The target was a phage integrase SAM-like domain-containing protein from Clostridium.

Target sequence: MNIWVLLKKFSEIYLEYESLYREKNTIEMKEYSLKKFKILNDMLLKDISNLDIQKCIDIMIKDGLSKQTIKNYLSMLKAMFNSAINQFNIITSNPVNNIKLPEDKGLKEKKALTQAQFQHLLDNRGLLNLITLLAL

Starting minibinder sequence: SLSESEKYELAKEIFFEAVPLLREYLPGIAPEDVMMFLKNFSAQNGPLKGAARFFSENQASLLEDYDESQ

Here is the predicted structure of the unmutated complex.
Amino acid sequence: MNIWVLLKKFSEIYLEYESLYREKNTIEMKEYSLKKFKILNDMLLKDISNLDIQKCIDIMIKDGLSKQTIKNYLSMLKAMFNSAINQFNIITSNPVNNIKLPEDKGLKEKKALTQAQFQHLLDNRGLLNLITLLAL
Amino acid sequence: SLSESEKYELAKEIFFEAVPLLREYLPGIAPEDVMMFLKNFSAQNGPLKGAARFFSENQASLLEDYDESQ
């Protein structure tokens, strides 16, 4: 593998490799998650630092994504960089480190909804019946 | 009795309606977090676990569809 590979190209190679081991829906979610870092696509994989990753995270915070959603996206990115080290030997260290994450402000508000309150909201809009139908 | 494609369109309707609904209560909530909320609610209600599985399996495509609709 050429160490002068762009993030965009390596992400394609990584997802193809992962498709040998993971279910289709897992690969689709990995792909969706990695697209959140698309502003880094034209950087060489070896040149990406934690500061470059933090810029992507800052955008996600401004877009209103919760801490947990951002952690899920970072986990997908970290797994890709681990593969670049362990399976492809392109880099020697994982740049997904020392990333500053938001406080749980929006998540606390979401968690404040009780199951009964959410059920009531869904029922009032007819969505609970649709979810029930989906579950059959 | 629903086909997979019928289930997908149903899941899409549920998700697309849930976003503005939850925004009335939690202004600015991202679609990704609405999906997380739907998955968690469905998973915690035993009769709805089939829906939780369906949302989880189709999460990426439902999010892509929502992004494209905006």

Every structure described here was computed, and the effect of each replacement was inferred from those predictions rather than measured.

The first variant changed the binder's glutamate 32 to methionine and was a poorer predicted binder than the starting design. From the second helix, Glu32 had formed a salt bridge with the target's Lys36, hydrogen-bonded to its Tyr73 and rested against its Thr69. Methionine lay against the target's Asn72 and Tyr73 but could make neither polar bond. Although the binder's Asp67 took up a salt bridge with Lys36, the result suggested that a carboxylate was worth more at position 32 than a nonpolar chain.

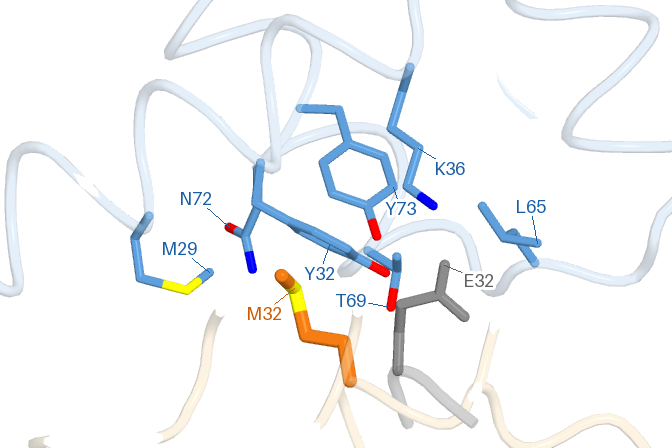
Binder glutamate 32 to methionine near the target's Lys36, Thr69, Asn72 and Tyr73, with the old side chain in gray, the new one in orange and target residues in blue. Dashes in these pictures mark polar contacts in a single prediction; a bond that most other predictions lack is treated as absent in the text.

Changing glutamine 44 to leucine, later in the same binder helix, left computed binding about level. A hydrogen bond to the target's Gln115 gave way to nonpolar contact with the same residue. The two kinds of interaction seemed to be of similar value here, and the starting design was retained.

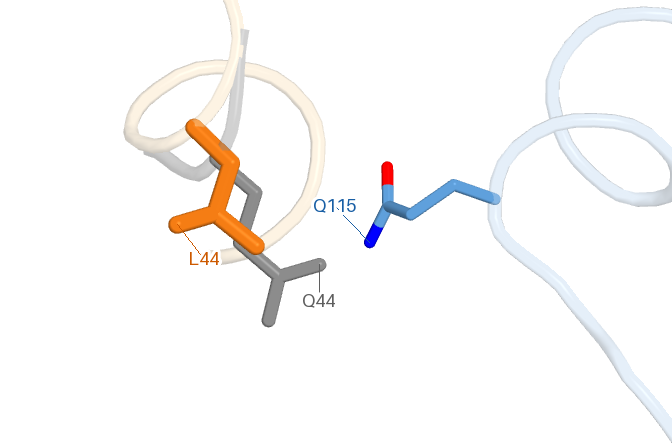
Binder glutamine 44 to leucine beside the target's Gln115.

Replacing phenylalanine 41 with valine, also in the binder's second helix, was predicted to weaken binding. The aromatic ring had spanned the target's Phe118, Gln119, Leu122 and Leu128, whereas valine reached only Phe118 and Gln119. The binder's Leu38 picked up contact with Leu122, but apparently this did not compensate. The patch seemed to need a side chain large enough to cover its leucines as well.

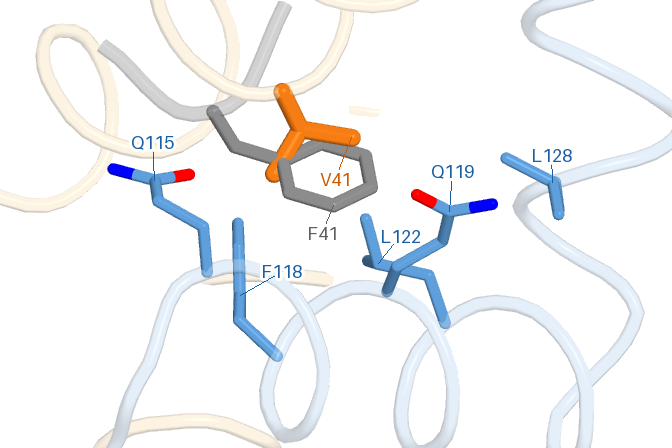
Binder phenylalanine 41 to valine among the target's Phe118, Gln119, Leu122 and Leu128.

One helical turn earlier, the replacement of phenylalanine 37 with glutamine was predicted to strengthen binding. Phenylalanine had touched the target's Leu113 and Phe118, and glutamine kept only Phe118. The contacts therefore did not explain the gain, though a flexible, polar side chain may have been easier to accommodate beside the target loop carrying Leu113. This variant became the best design so far, and Gln37 was carried forward.

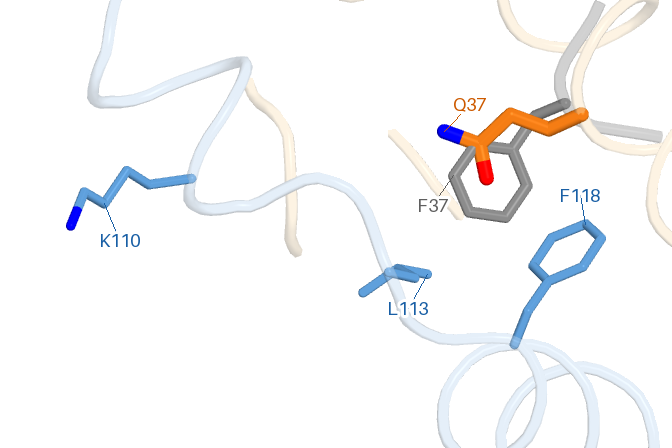
Binder phenylalanine 37 to glutamine near the target's Lys110, Leu113 and Phe118.

Leucine 26 to aspartate, in the loop after the binder's first helix, made little difference to predicted binding. Leucine had leaned on the target's Lys111. Aspartate found no lasting partner, despite a charge that could complement lysine, while the binder's neighboring Tyr25 gained contact with the target's Leu113. The leucine contact appeared dispensable, but the replacement offered no advantage and was not kept.

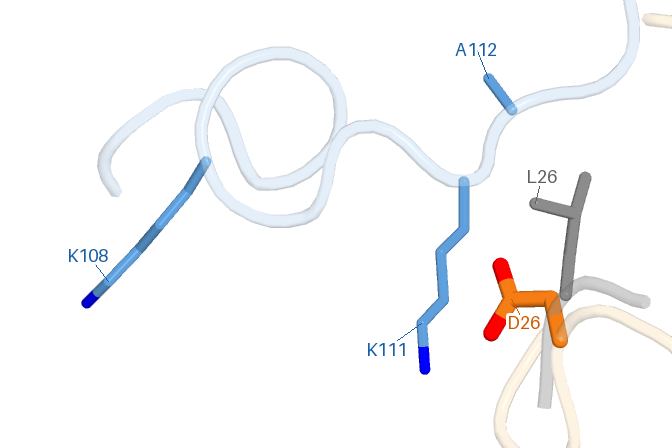
Binder leucine 26 to aspartate near the target's Lys108, Lys111 and Ala112.

The predicted effect of serine 42 to methionine, in the binder's second helix, was neutral. Serine had only grazed the target's Ile131, and the longer, nonpolar methionine settled against it. Elsewhere, the binder's Glu17 replaced its Glu24 in a salt bridge with the target's Arg125, and its Ala11 lost touch with the target's Leu134. Gains and losses may have canceled, and Ser42 stayed.

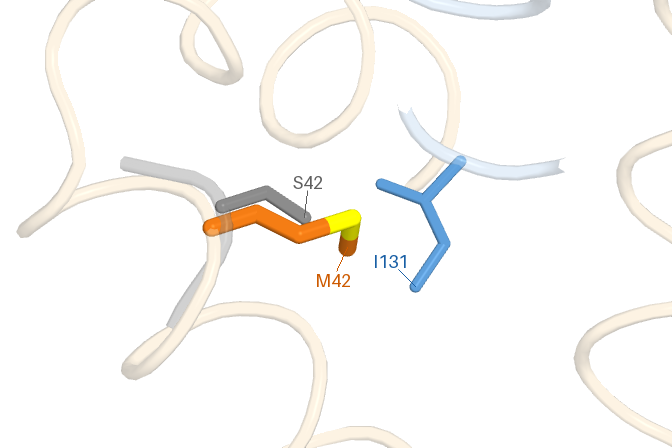
Binder serine 42 to methionine beside the target's Ile131.

Computed binding went down when the binder's glutamate 17 was changed to proline. Both residues touched the target's Leu127, but the binder's Ala11 and Glu13 lost their respective contacts with the target's Leu134 and Leu130. Farther away, a hydrogen bond to the target's Tyr32 passed from the binder's Asp67 to its Glu32. Proline lacks the backbone hydrogen that a helix uses for its internal bonding, so it probably distorted the first helix and loosened its fit.

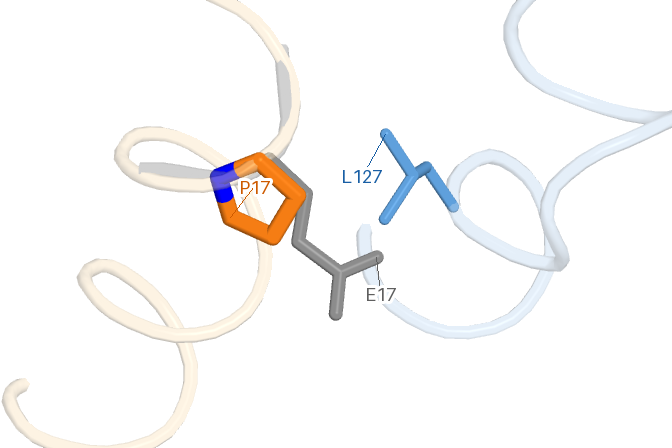
Binder glutamate 17 to proline beside the target's Leu127.

With alanine 30 changed to isoleucine, the design was expected to be a far weaker binder. Ala30, in the loop leading into the binder's second helix, had sat against the target's Leu65. The variant could not be placed reliably on the target, so its contacts were unknown. A plausible reading was that the space beside Leu65 admitted a methyl group but not a bulky, branched side chain.

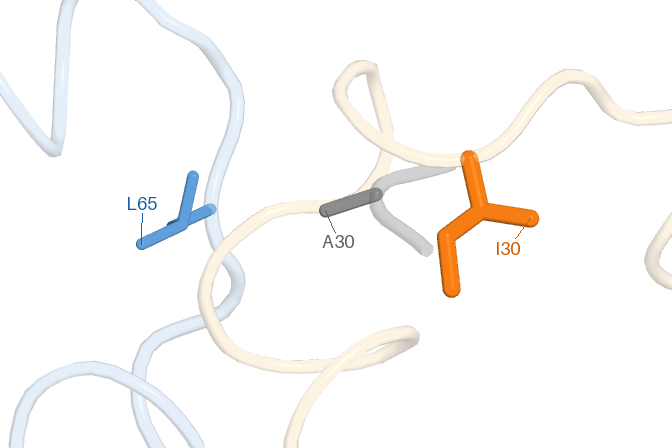
Binder alanine 30 to isoleucine beside the target's Leu65, with the variant superimposed on the earlier design's pose.

Alanine 60 to tyrosine, in the binder's third helix, had a negative predicted effect. Tyrosine kept alanine's contacts with the target's Glu28 and Met29 and added Tyr32. However, the binder's Gln59 lost Met29, its Asp33 lost a hydrogen bond to the backbone of the target's Ser66, and its Glu24 lost the salt bridge with Arg125. The large ring may have nudged the binder out of position, costing more across the interface than it added locally.

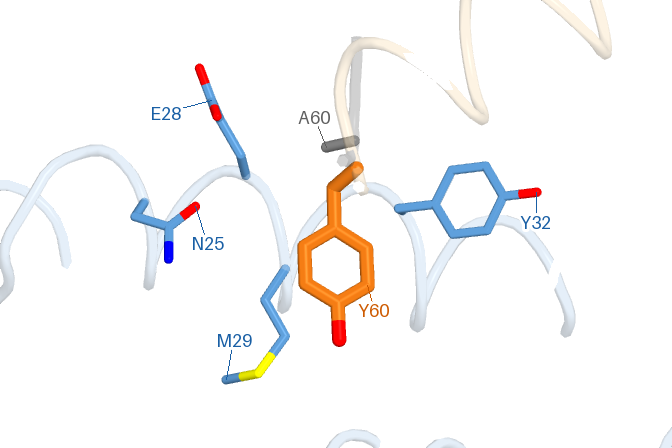
Binder alanine 60 to tyrosine near the target's Glu28, Met29 and Tyr32.

A turn farther along that helix, leucine 63 to isoleucine gave a much poorer predicted binder. Both side chains lay against the target's Tyr32, so the contacts did not account for the drop. Isoleucine has the same size as leucine, but it branches closer to the backbone and is less comfortable in a helix. That difference in shape may have spoiled a close fit against the ring.

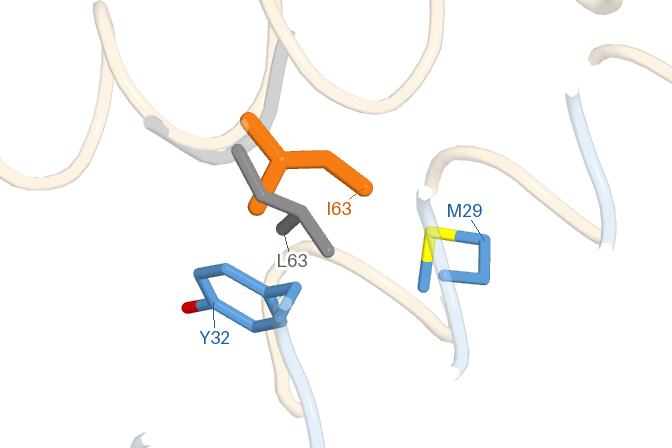
Binder leucine 63 to isoleucine near the target's Met29 and Tyr32.

Near the binder's amino terminus, leucine 2 to tryptophan neither raised nor lowered computed binding appreciably. Leucine had touched the target's Leu133, while tryptophan made no persistent contact. This loop position apparently contributed little, and the replacement was not adopted.

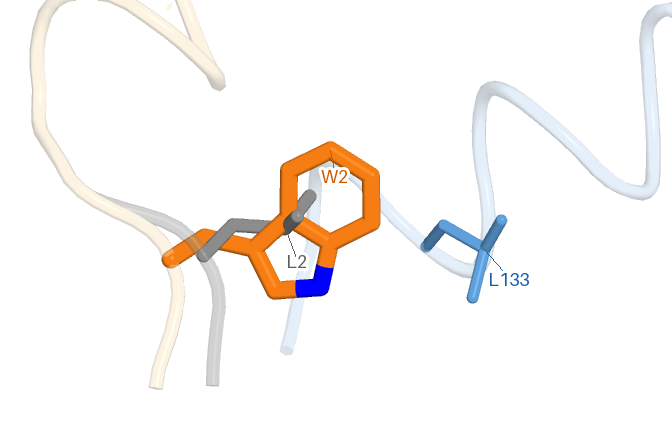
Binder leucine 2 to tryptophan near the target's Leu133.

Serine 61 to leucine, in the binder's third helix, yielded a similar predicted binder to the best design so far. Leucine turned a glancing contact with the target's Glu28 into a fuller one, while the binder's Glu32 no longer rested against the target's Tyr73. A nonpolar side chain probably had little to gain beside a charged glutamate, and serine remained.

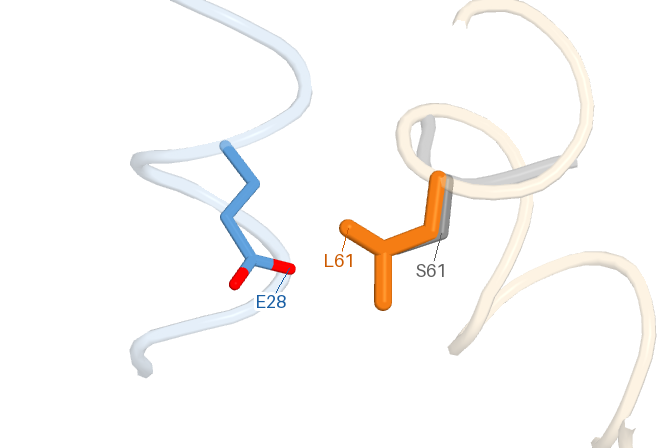
Binder serine 61 to leucine beside the target's Glu28.

Computed binding went up with aspartate 67 to glutamate, near the end of the binder's third helix. Aspartate had hydrogen-bonded to the target's Tyr32. Glutamate, longer by a methylene group, kept that bond, also lay against the ring and formed a salt bridge with the target's Lys36. The binder's Glu57 and Ala60 gained contacts with the target's Asn25 and Tyr32, respectively, although its Glu32 let go of Tyr73. The extra reach seemed to seat the third helix better. The variant, carrying Gln37 and Glu67, became the best design so far.

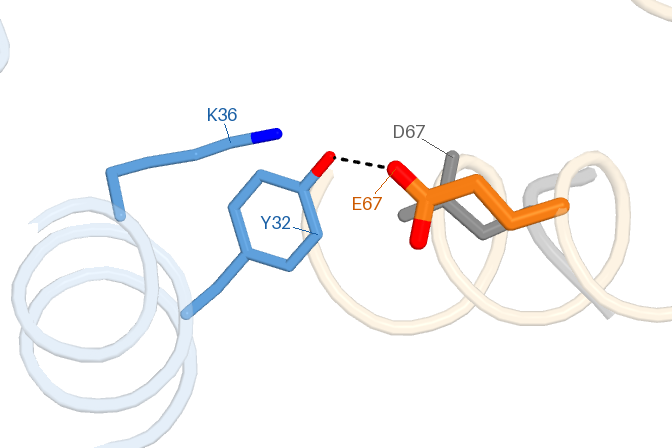
Binder aspartate 67 to glutamate near the target's Tyr32 and Lys36.

Glycine 28 to asparagine, in the loop between the binder's first and second helices, was predicted to weaken binding. Glycine had no regular partner, and asparagine merely brushed the target's Gly64. The binder's Glu32 even regained contact with the target's Thr69 and its hydrogen bond to Tyr73, so the contacts offered no explanation. The loop may have depended on the backbone freedom of glycine.

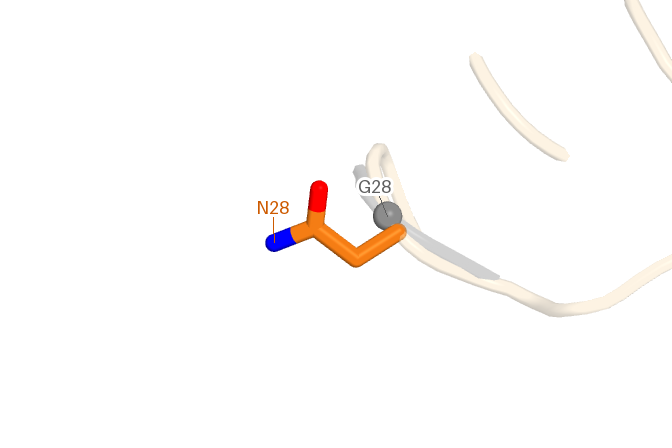
Binder glycine 28 to asparagine, with no target residue close enough to be drawn.

When isoleucine 14 in the binder's first helix was changed to tryptophan, computed binding fell sharply. Isoleucine had nestled among the target's Leu130, Ile131 and Leu134. Tryptophan kept Leu130 and reached Leu127 but lost Ile131 and Leu134, and the binder's Leu10 also came away from Leu130 and Leu134. The broad ring was probably too large for this site and pried apart the surrounding hydrophobic contacts, a loss that gains elsewhere did not offset.

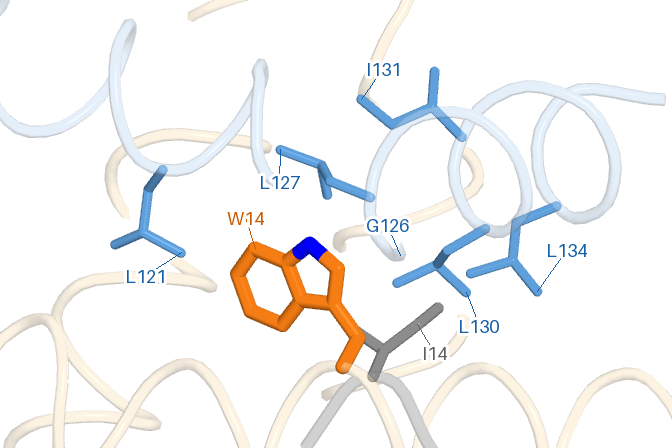
Binder isoleucine 14 to tryptophan among the target's Leu127, Leu130, Ile131 and Leu134.

Changing the binder's glutamate 32 to aspartate gave a better predicted binder. In the best design so far, Glu32 had formed a hydrogen bond with the target's Tyr32 and a salt bridge with its Lys36. Aspartate kept the salt bridge, hydrogen-bonded to the target's Tyr73 instead, and fitted against Leu65 and Tyr73. The binder's Glu67 lost its own bridge to Lys36, and its Met36 lost contact with the target's Thr69. Together with the methionine result, this suggested that the site preferred a negative charge, held on a short side chain. The replacement was kept.

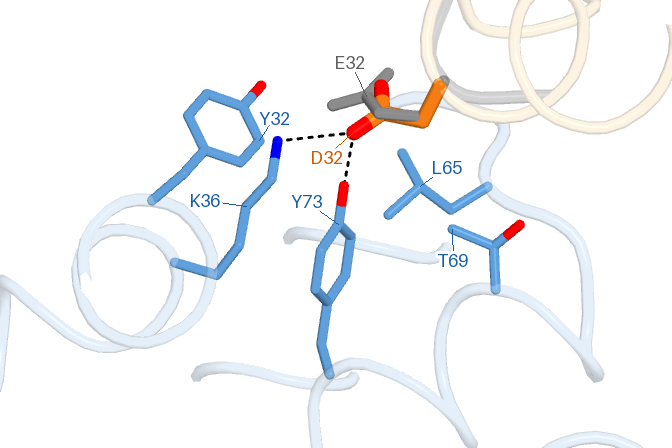
Binder glutamate 32 to aspartate among the target's Tyr32, Lys36, Leu65 and Tyr73.

That variant was the best design overall. It combined Asp32, Gln37 and Glu67, had a confidently modelled interface and was expected to be a far stronger binder than the starting design.

Final minibinder sequence: SLSESEKYELAKEIFFEAVPLLREYLPGIAPDDVMMQLKNFSAQNGPLKGAARFFSENQASLLEDYEESQ

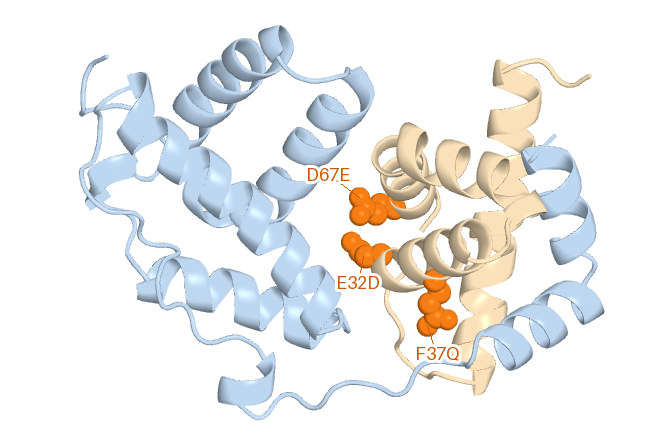
The whole final complex, with the target in pale blue, the binder in pale orange and the side chains that differ from the start as orange spheres.

Overall, the predictions favored a binder that covered the hydrophobic end of the target with side chains of well-matched size. The binder's Ile14 fitted the target's Leu130, Ile131 and Leu134, surrounded by the binder's Leu10, Leu48, Ala51, Phe54 and Phe55, which were not varied. Position 41 did better with a large aromatic ring than with valine for spanning the target's Phe118, Leu122 and Leu128, while position 37 preferred glutamine to phenylalanine. Around the target's Tyr32, Lys36 and Tyr73, the predictions favored acids of particular lengths, a short aspartate at binder position 32 and a longer glutamate at 67, with leucine at 63 against the Tyr32 ring.

They disfavored extra bulk at binder positions 14, 30 and 60, the loss of glycine at 28, proline within the first helix, methionine in place of the acid at 32, and even the change from leucine to isoleucine at 63. The replacements tried at positions 2, 26, 42, 44 and 61 made little predicted difference. Added hydrophobic surface brought no predicted gain in any variant, and the favored changes all placed a polar side chain where the binder already met the target.